The most distinctive residue of this site was a glutamate on one of the target's helices, where two of the starting nanobody's loops converged. The target was G-protein-signaling modulator 2-like from Acropora. All structures and binding outcomes here were predicted by computation, not measured.

Target: MDDQKFISHGRDFYLLDDFKKAIEYQEKQLKTAIEIGDRDGEGKAYGNLGNAYHSLGEYRKATEYFEKALKTAMEIGDRRGEGEAYGNLGNVNDSLGDSQKAIEYHEKHLKIAIEVGNFDGEGKPMETSVMLTNQLVTIGKPMSIMKKR

Starting nanobody: QVQLVESGGGLVQAGDSLRLSCAASGRTSSLHANGWFRQALGKEREFVAVISLTGGITYYTDSVKGRFTISRDNAKNTVYLQMNSLKPEDTAVYYCARGSYSSLSVGNVFNSFDYWGQGTQVTVSS

Structure prediction before any mutation:
């Protein structure tokens, strides 16, 4: 059964409207962030716009927004945002078929992800966090998923 | 789709060396990082080491720094863990793992590995 085709037909109409609304929302958030000097909000809006365009298959436009997100994160010292932007740039270059750039961005992402996880000062041991998520084969609700399995 | 098979485990004495291999087979088209984890009896599985696709980035848990070296041979689809100066505390089942770059996330990279081997036992006697 090719559920992807069936969902894509109904979902194509619904998905386009959802992405259009998402873009409109993020453009308003971006405008506000710029007007009030909220550089963190500006960077997040760029990232969200990039994600929306990537989902629409507009990879070059997505790249432009991810580059703006990267630049903003670097200017304000947002290391987590910088890592996320590199990961997103890696993903969009995967979609474009540019393996050289995808590798370069993904390895910059990995370096930052290790750095940030190594200094996550929230009191969680890194080993415990790794083990719990791996054991659950999970993304969202580890305790619920573990019990059901 | 990807299968990971560890080899090279065994019983050794403290101070000895072992080299673990992790051979990958099956269909893969994703860019990825590889890691080693271990689980001692009665304990949770813990991170040991990670290596990037190019080999340009490596990272180790503190207890093995300077003693263990992760490496890779992409022509053979194989990742290695050279374990020198082994201690009884290194006794564990060692698992190799693989995570697609697209699945890795900031602050949770070690929770994003999606393929795992069955493990190889390393026992270090005093």
């Amino acid at each position: 059964m090719d559920d992807q085709k069936f969902i894509s037909h109904g979902r194509d109409f619904y998905l386009l409207d959802d992405f259009k609304k998402a873009i409109e929302y993020q453009e308003k958030q971006l405008k506000t962030a710029i007007e009030i000097g909220d550089r963190d909000g500006e960077g997040k809006a760029y990232g969200n716009l990039g994600n929306a365009y990537h989902s629409l298959g507009e990879y070059r436009k997505a790249t432009e927004y991810f580059e703006k997100a990267l630049k903003t994160a670097m200017e304000i010292g947002d290391r987590r945002g910088e890592g996320e932007a590199y990961g997103n740039l890696g993903n969009v270059n995967d979609s474009l078929g540019d393996s050289q750039k995808a590798i370069e961005y993904h390895e910059k992402h990995l370096k930052i992800a290790i750095e940030v996880g190594n200094f996550d000062g929230e009191g969680k041991p890194m080993e415990t966090s790794v083990m719990l998520t791996n054991q659950l084969v999970t993304i969202g609700k580890p305790m619920s998923i573990m019990k059901k399995r | 789709q990807v299968q990971l098979v560890e080899s090279g485990g065994g019983l050794v004495q403290a101070g000895d060396s072992l080299r673990l291999s992790c051979a990958a087979s099956g269909r893969t088209s994703s860019l990825h990082a590889n890691g080693w984890f271990r689980q001692a009896l009665g304990k949770e599985r813990e991170f040991v080491a990670v290596i990037s696709l190019t080999g340009g980035i490596t990272y180790y848990t503190d207890s093995v720094k300077g003693r263990f070296t992760i490496s890779r041979d992409n022509a053979k689809n194989t990742v290695y863990l050279q374990m020198n100066s082994l201690k009884p505390e290194d006794t564990a089942v060692y698992y190799c793992a693989r995570g697609s770059y697209s699945s890795l996330s900031v602050g949770n990279v070690f929770n994003s590995f999606d393929y795992w081997g069955q493990g190889t036992q390393v026992t270090v006697s005093s």

Numbering runs sequentially along each chain, not by an antibody scheme. The glutamate was target E107, which was hydrogen bonded to binder S52, L53 (through the backbone) and T54 in CDR2, and to Y101 in CDR3. To one side, binder L31 lay against target A102 and I103. To the other, binder Y59 and V109 covered target I114 and A113. Each variant was built on the best design so far, called the template.

## Variant 1: position 52

Swapping S to V at position 52 left the binder's predicted hold on the target far looser than the template's. This CDR2 serine had rested against target E107 and hydrogen bonded to it, whereas the valine variant could not be placed reliably. Valine is branched and has no hydroxyl, so it probably crowded the carboxylate while depriving it of a donor.

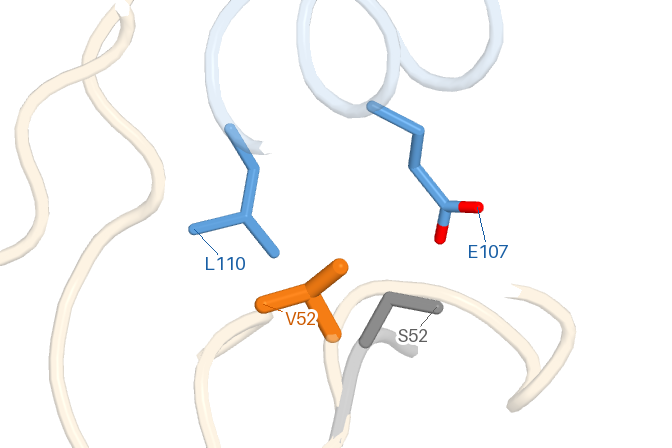
S to V at position 52, laid onto the template's pose, with the old side chain gray, the new one orange, and target E107 and L110 blue. Dashes in these pictures mark polar contacts in a single prediction; the description keeps to bonds found in a majority of the models.

## Variant 2: positions 52, 107 and 111

For S to M at position 52, G to D at 107 and N to Q at 111, the binding outlook was likely very negative. Methionine lay against target E107, L110 and K111 but lacked serine's hydrogen bond. In CDR3, the new aspartate formed a salt bridge with target R80 while sitting near the like charge of E84, and the glutamine only grazed the target. Binder L31 also lost its contacts. The missing hydroxyl is a reasonable suspect, though the swaps were not separated.

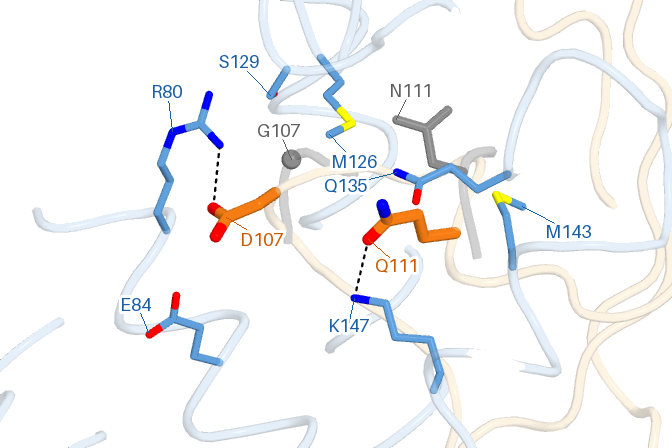
G to D at position 107 and N to Q at 111, with target residues including R80, E84, M126 and Q135.

## Variant 3: position 52

S to Y at position 52 likely disfavored complex formation, and strongly. No trustworthy pose replaced the one in which serine bonded to target E107. Tyrosine has a hydroxyl too, but at the far end of a large ring, which suggests that this spot needed a donor close to the backbone.

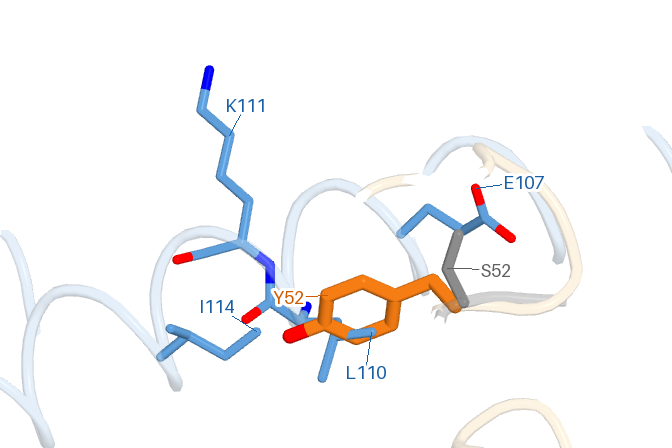
S to Y at position 52, laid onto the template's pose beside target E107, L110, K111 and I114.

## Variant 4: position 109

V to G at position 109 greatly loosened the modelled hold. The CDR3 valine had sat on target A113, and glycine kept no lasting contact. As the pose shifted, binder F110 reached target I114, but binder L53 and Y101 lost their hydrogen bonds to target E107. Removing a hydrophobic anchor and adding flexibility may have unsettled the wider interface.

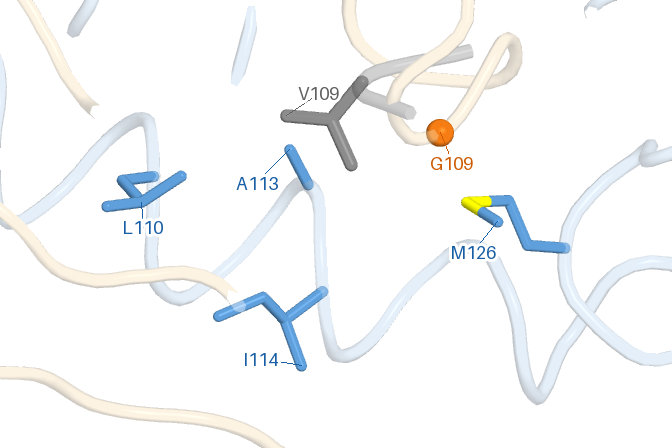
V to G at position 109, with target L110, A113, I114 and M126.

## Variant 5: position 112

The outlook for S to D at position 112 was likely neutral. Neither side chain at this CDR3 position engaged the target consistently. The pose moved, adding backbone hydrogen bonds from binder L104 to target H109 and from binder V106 to target R80, but these brought no clear advantage, and the swap was not kept.

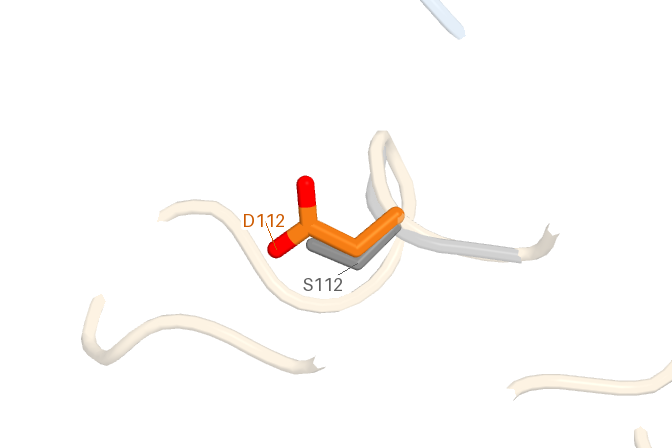
S to D at position 112, with the old binder laid onto the new pose and no target residue close enough to draw.

## Variant 6: position 111

N to K at position 111 likely left complex formation about unaffected. Asparagine had no regular partner, while lysine reached target V130. Binder L104 settled onto target H109 and L110, and binder I57 let go of target K111. The gains and the loss may have cancelled, and the starting design remained the template.

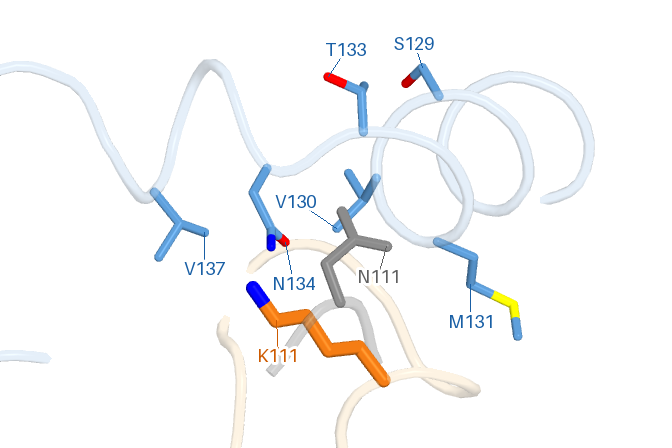
N to K at position 111, with target residues including S129, V130, M131 and N134.

## Variant 7: position 101

Y to D at position 101 left the predicted hold much weaker. The tyrosine had lain against target H106 and E107 and hydrogen bonded to the glutamate. With aspartate, no dependable pose emerged. The swap removed a broad aromatic surface and a donor, and presumably brought a repelling charge toward target E107.

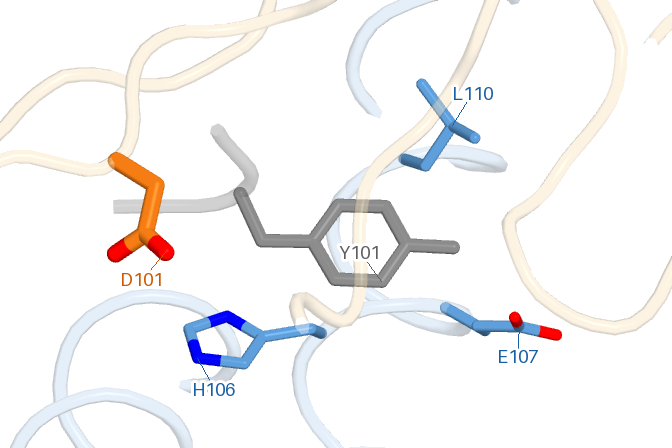
Y to D at position 101, laid onto the template's pose beside target H106, E107 and L110.

## Variant 8: position 100

For S to D at position 100, the binding outlook was likely positive, and this variant became the template. Neither residue made steady contact with the target, so although the pose shifted, the contacts did not explain the gain. An effect on the shape of CDR3, right beside binder Y101, is one possibility.

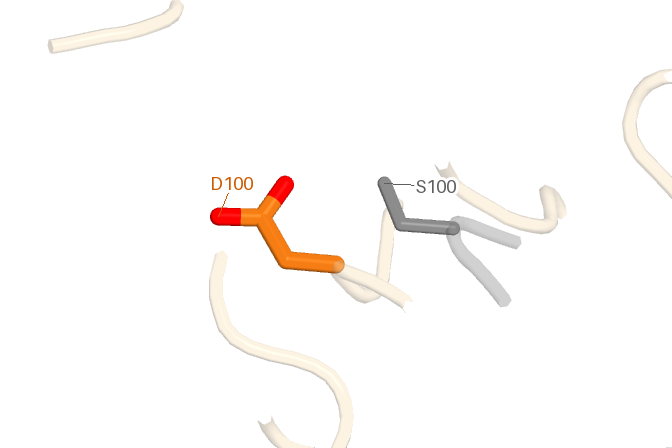
S to D at position 100, with no target residue close enough to draw.

## Variant 9: positions 53, 105 and 109

L to A at position 53, S to V at 105 and V to S at 109 likely disfavored complex formation by a wide margin. In the template, binder L53 covered target I103, binder V109 covered target A113, and binder S105 merely brushed the surface. The variant had no reliable pose. Shrinking one hydrophobic contact and making another polar is a plausible cause, but no single swap can be blamed.

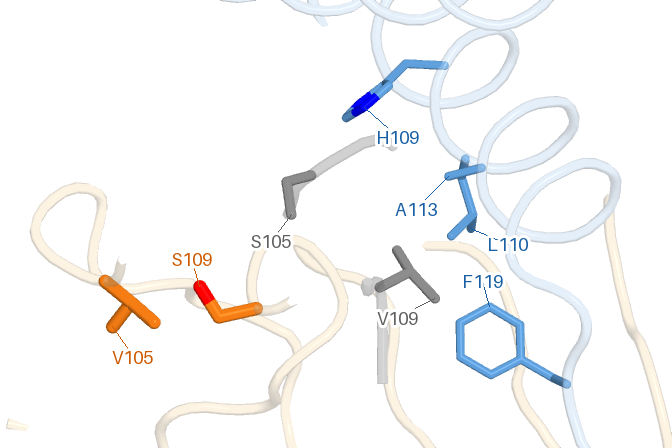
S to V at position 105 and V to S at 109, laid onto the template's pose beside target H109, L110, A113 and F119.

## Variant 10: position 99

G to I at position 99 tightened the predicted hold, and the swap joined D100 in the template. Neither glycine nor isoleucine had a lasting target contact. Further along CDR3, L104 gained target H109 and L110, while binder V106 left target E84. A beta-branched residue restricts the backbone far more than glycine does, so it may have steadied the loop. The L104 contacts alone are a weak explanation, since variant 6 gained them too.

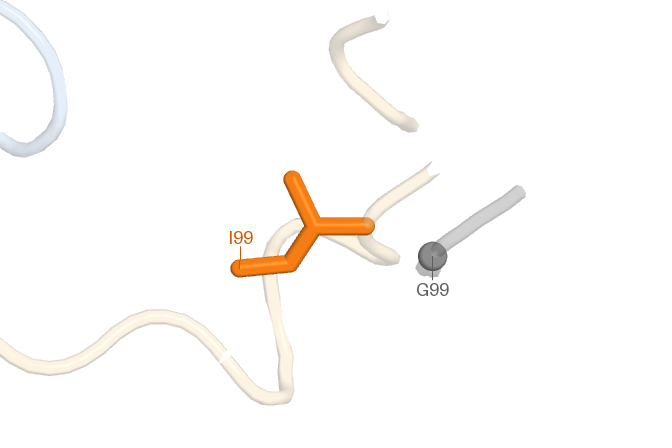
G to I at position 99, with no target residue near enough to show.

## Variant 11: position 31

The outlook for L to I at position 31 was likely negative. Both CDR1 side chains sat on target A102 and I103, but the pose moved. Binder Y101 lost its hydrogen bond to target E107, and binder V106 returned to target E84. Branching closer to the backbone may have tilted the nanobody enough to disturb that central bond.

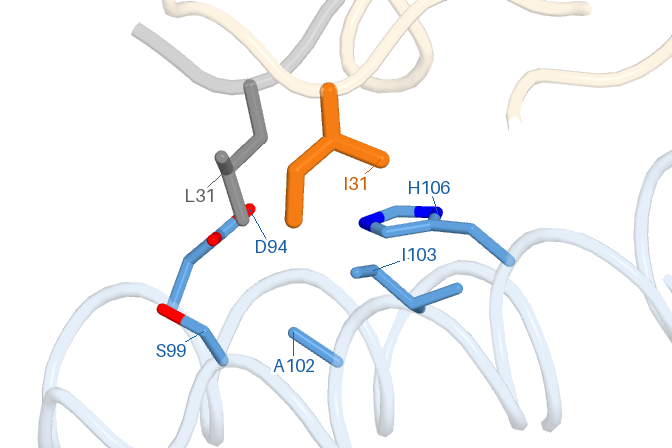
L to I at position 31, with target residues including A102, I103 and H106.

## Variant 12: position 107

G to Y at position 107 likely made little difference to complex formation. The binder's glycine had skimmed target R80, and tyrosine leaned against it, a common pairing of ring and arginine. Binder V106 gained a backbone hydrogen bond to target R80 but lost target V116. It looked like an even trade, and the template kept its glycine.

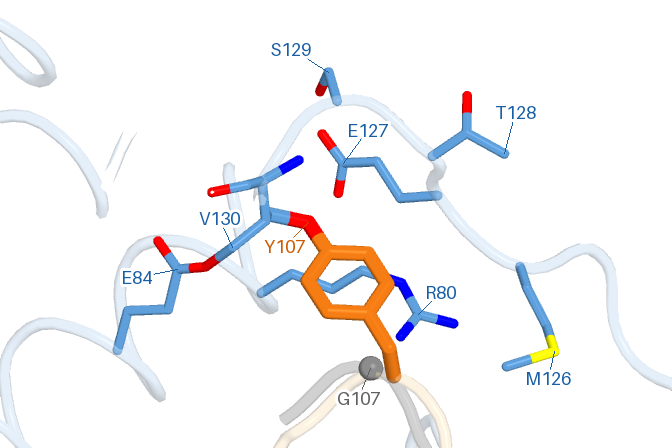
G to Y at position 107, with the old binder laid onto the new pose near target residues including R80, E84 and M126.

## Variant 13: positions 33, 53 and 109

A to I at position 33, L to N at 53 and V to F at 109 left the computed hold looser. The isoleucine made fuller contact with target L110 than alanine had. The phenylalanine spread over target L110, A113 and I114, whereas the valine had by then been resting on target F119. However, asparagine lost the leucine's contacts with target I103 and E107, and binder S52 came away from that glutamate too. Extra hydrophobic contact apparently could not make up for disrupting CDR2.

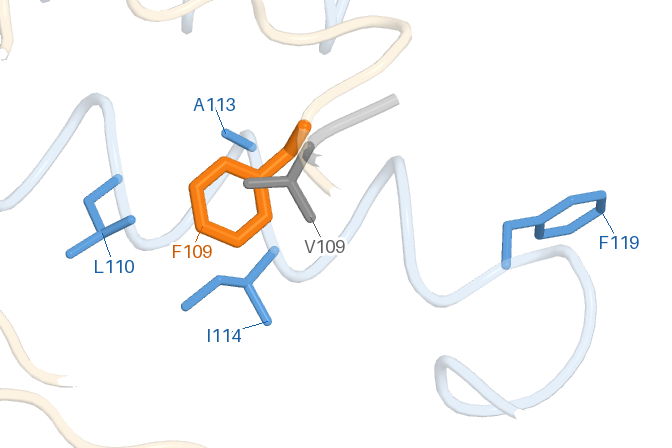
V to F at position 109, with target L110, A113, I114 and F119.

## Variant 14: position 112

For S to D at position 112, now on the template carrying I99 and D100, the outlook was likely neutral. The pose shifted, but neither serine nor aspartate found a regular partner on the target. The position seemed indifferent to the added charge, and the template was unchanged.

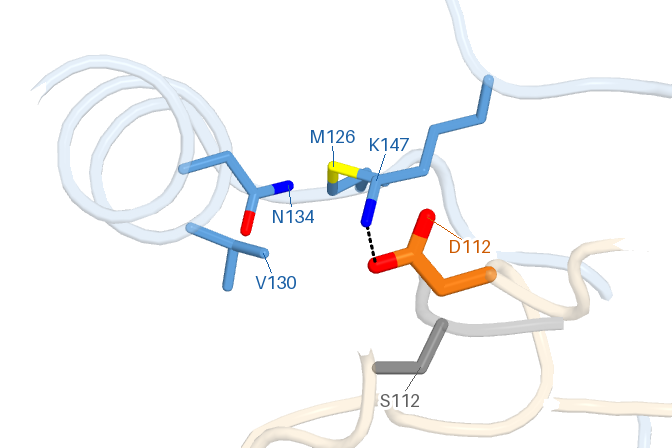
S to D at position 112, with the old binder laid onto the new pose and target M126, V130, N134 and K147 drawn.

## Variant 15: positions 57, 111 and 112

I to V at position 57, N to K at 111 and S to D at 112 likely favored complex formation, and all three entered the template. In CDR2, isoleucine had touched target E107 and K111, whereas the smaller valine sat on target L110 and K111. The binder's new lysine formed a salt bridge with target E122, where asparagine had lacked a partner, and D112 stayed free. Binder F110 also gained target G117 and N118.

Both the charge pairing and the valine against leucine made chemical sense. The lysine and aspartate had each been neutral alone, though, and the valine was never tried alone, so the credit belongs to the combination.

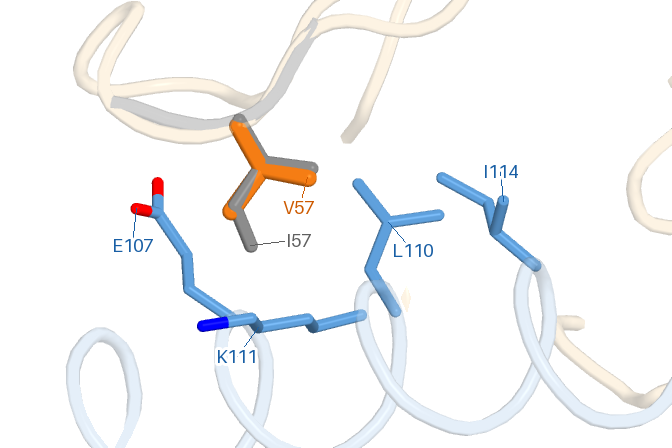
I to V at position 57, with the old binder laid onto the new pose beside target E107, L110, K111 and I114.

## Variant 16: positions 56, 102 and 112

G to P at position 56, S to R at 102 and D to S at 112 left the predicted hold far looser. Like the residues they replaced, the proline only grazed target E107 and the arginine only grazed target N91, though it also neared target D94 and H106. Position 112 remained out of contact. The clear loss was at binder F110, which lifted off target I114, G117 and N118. Altered loop geometry may have been responsible, but the contacts did not identify which swap mattered.

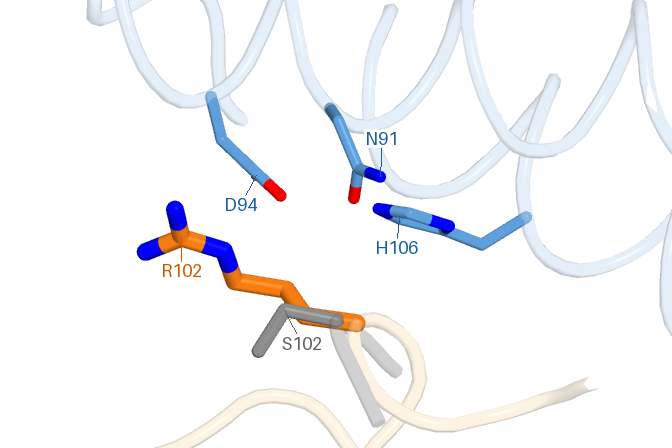
S to R at position 102, with target N91, D94 and H106.

## Variant 17: positions 54, 106 and 109

T to L at position 54, V to P at 106 and V to E at 109 likely disfavored complex formation severely. Leucine kept the backbone hydrogen bond to target E107 and reached I103, but lacked threonine's side-chain bond. Proline traded the valine's contacts with target R80, A113 and V116 for E84. The new glutamate left target A113 and I114 to hydrogen bond with target H109 and N118, in a different overall pose. Those polar contacts presumably did not repay the lost donor and hydrophobic cover.

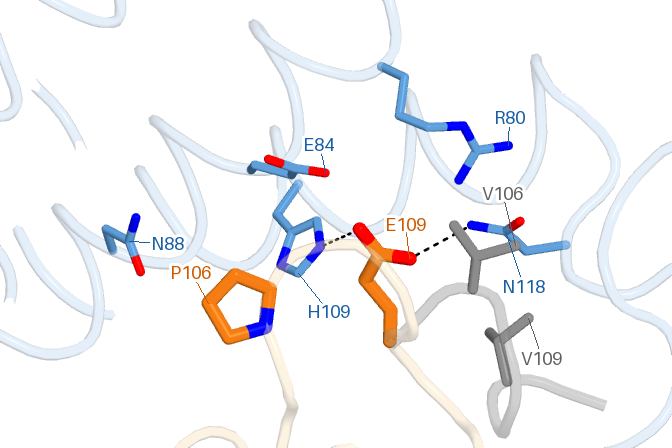
V to P at position 106 and V to E at 109, with the old binder laid onto the new pose near target R80, E84, N88, H109 and N118.

## The resulting design

Variant 15 was the best overall, with a confidently modelled interface and far better predicted binding than the start. It carried I to V at position 57, G to I at 99, S to D at 100, N to K at 111 and S to D at 112.

Final nanobody: QVQLVESGGGLVQAGDSLRLSCAASGRTSSLHANGWFRQALGKEREFVAVISLTGGVTYYTDSVKGRFTISRDNAKNTVYLQMNSLKPEDTAVYYCARIDYSSLSVGNVFKDFDYWGQGTQVTVSS

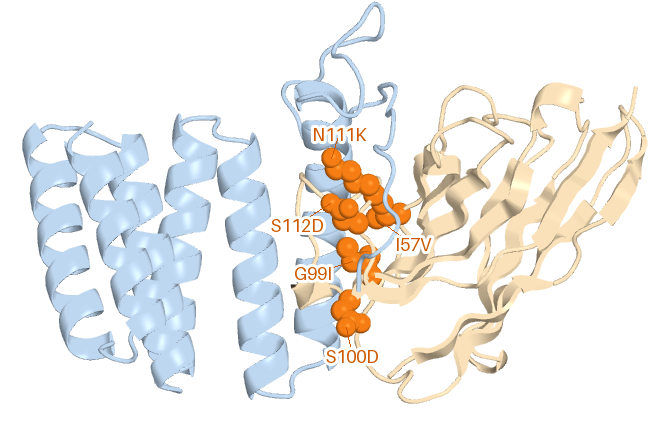
The whole final complex, with the target pale blue, the binder pale orange, and side chains that differ from the start as orange spheres.

## What this target wanted

Above all, the predictions favored keeping the donors around target E107: a small serine at binder position 52, threonine at 54, tyrosine at 101, and the backbone at 53 and 54. Around them, they favored hydrophobic side chains along the helix. Binder L31 and L53 covered target I103, binder V57 and L104 covered target L110, and binder Y59, V106, V109 and F110 covered the target stretch from A113 to N118.

The predicted gains came from isoleucine at binder position 99 and aspartate at 100, neither in steady contact, and from a combination that paired a binder lysine at 111 with target E122. The changes to avoid were a larger side chain at binder position 52, an acid at 101, isoleucine at 31 and glycine at 109. Every other variant that replaced the valine at 109 also fared worse, although each carried additional swaps. Added contacts elsewhere never compensated, in these predictions, for a lost hydrogen bond to target E107.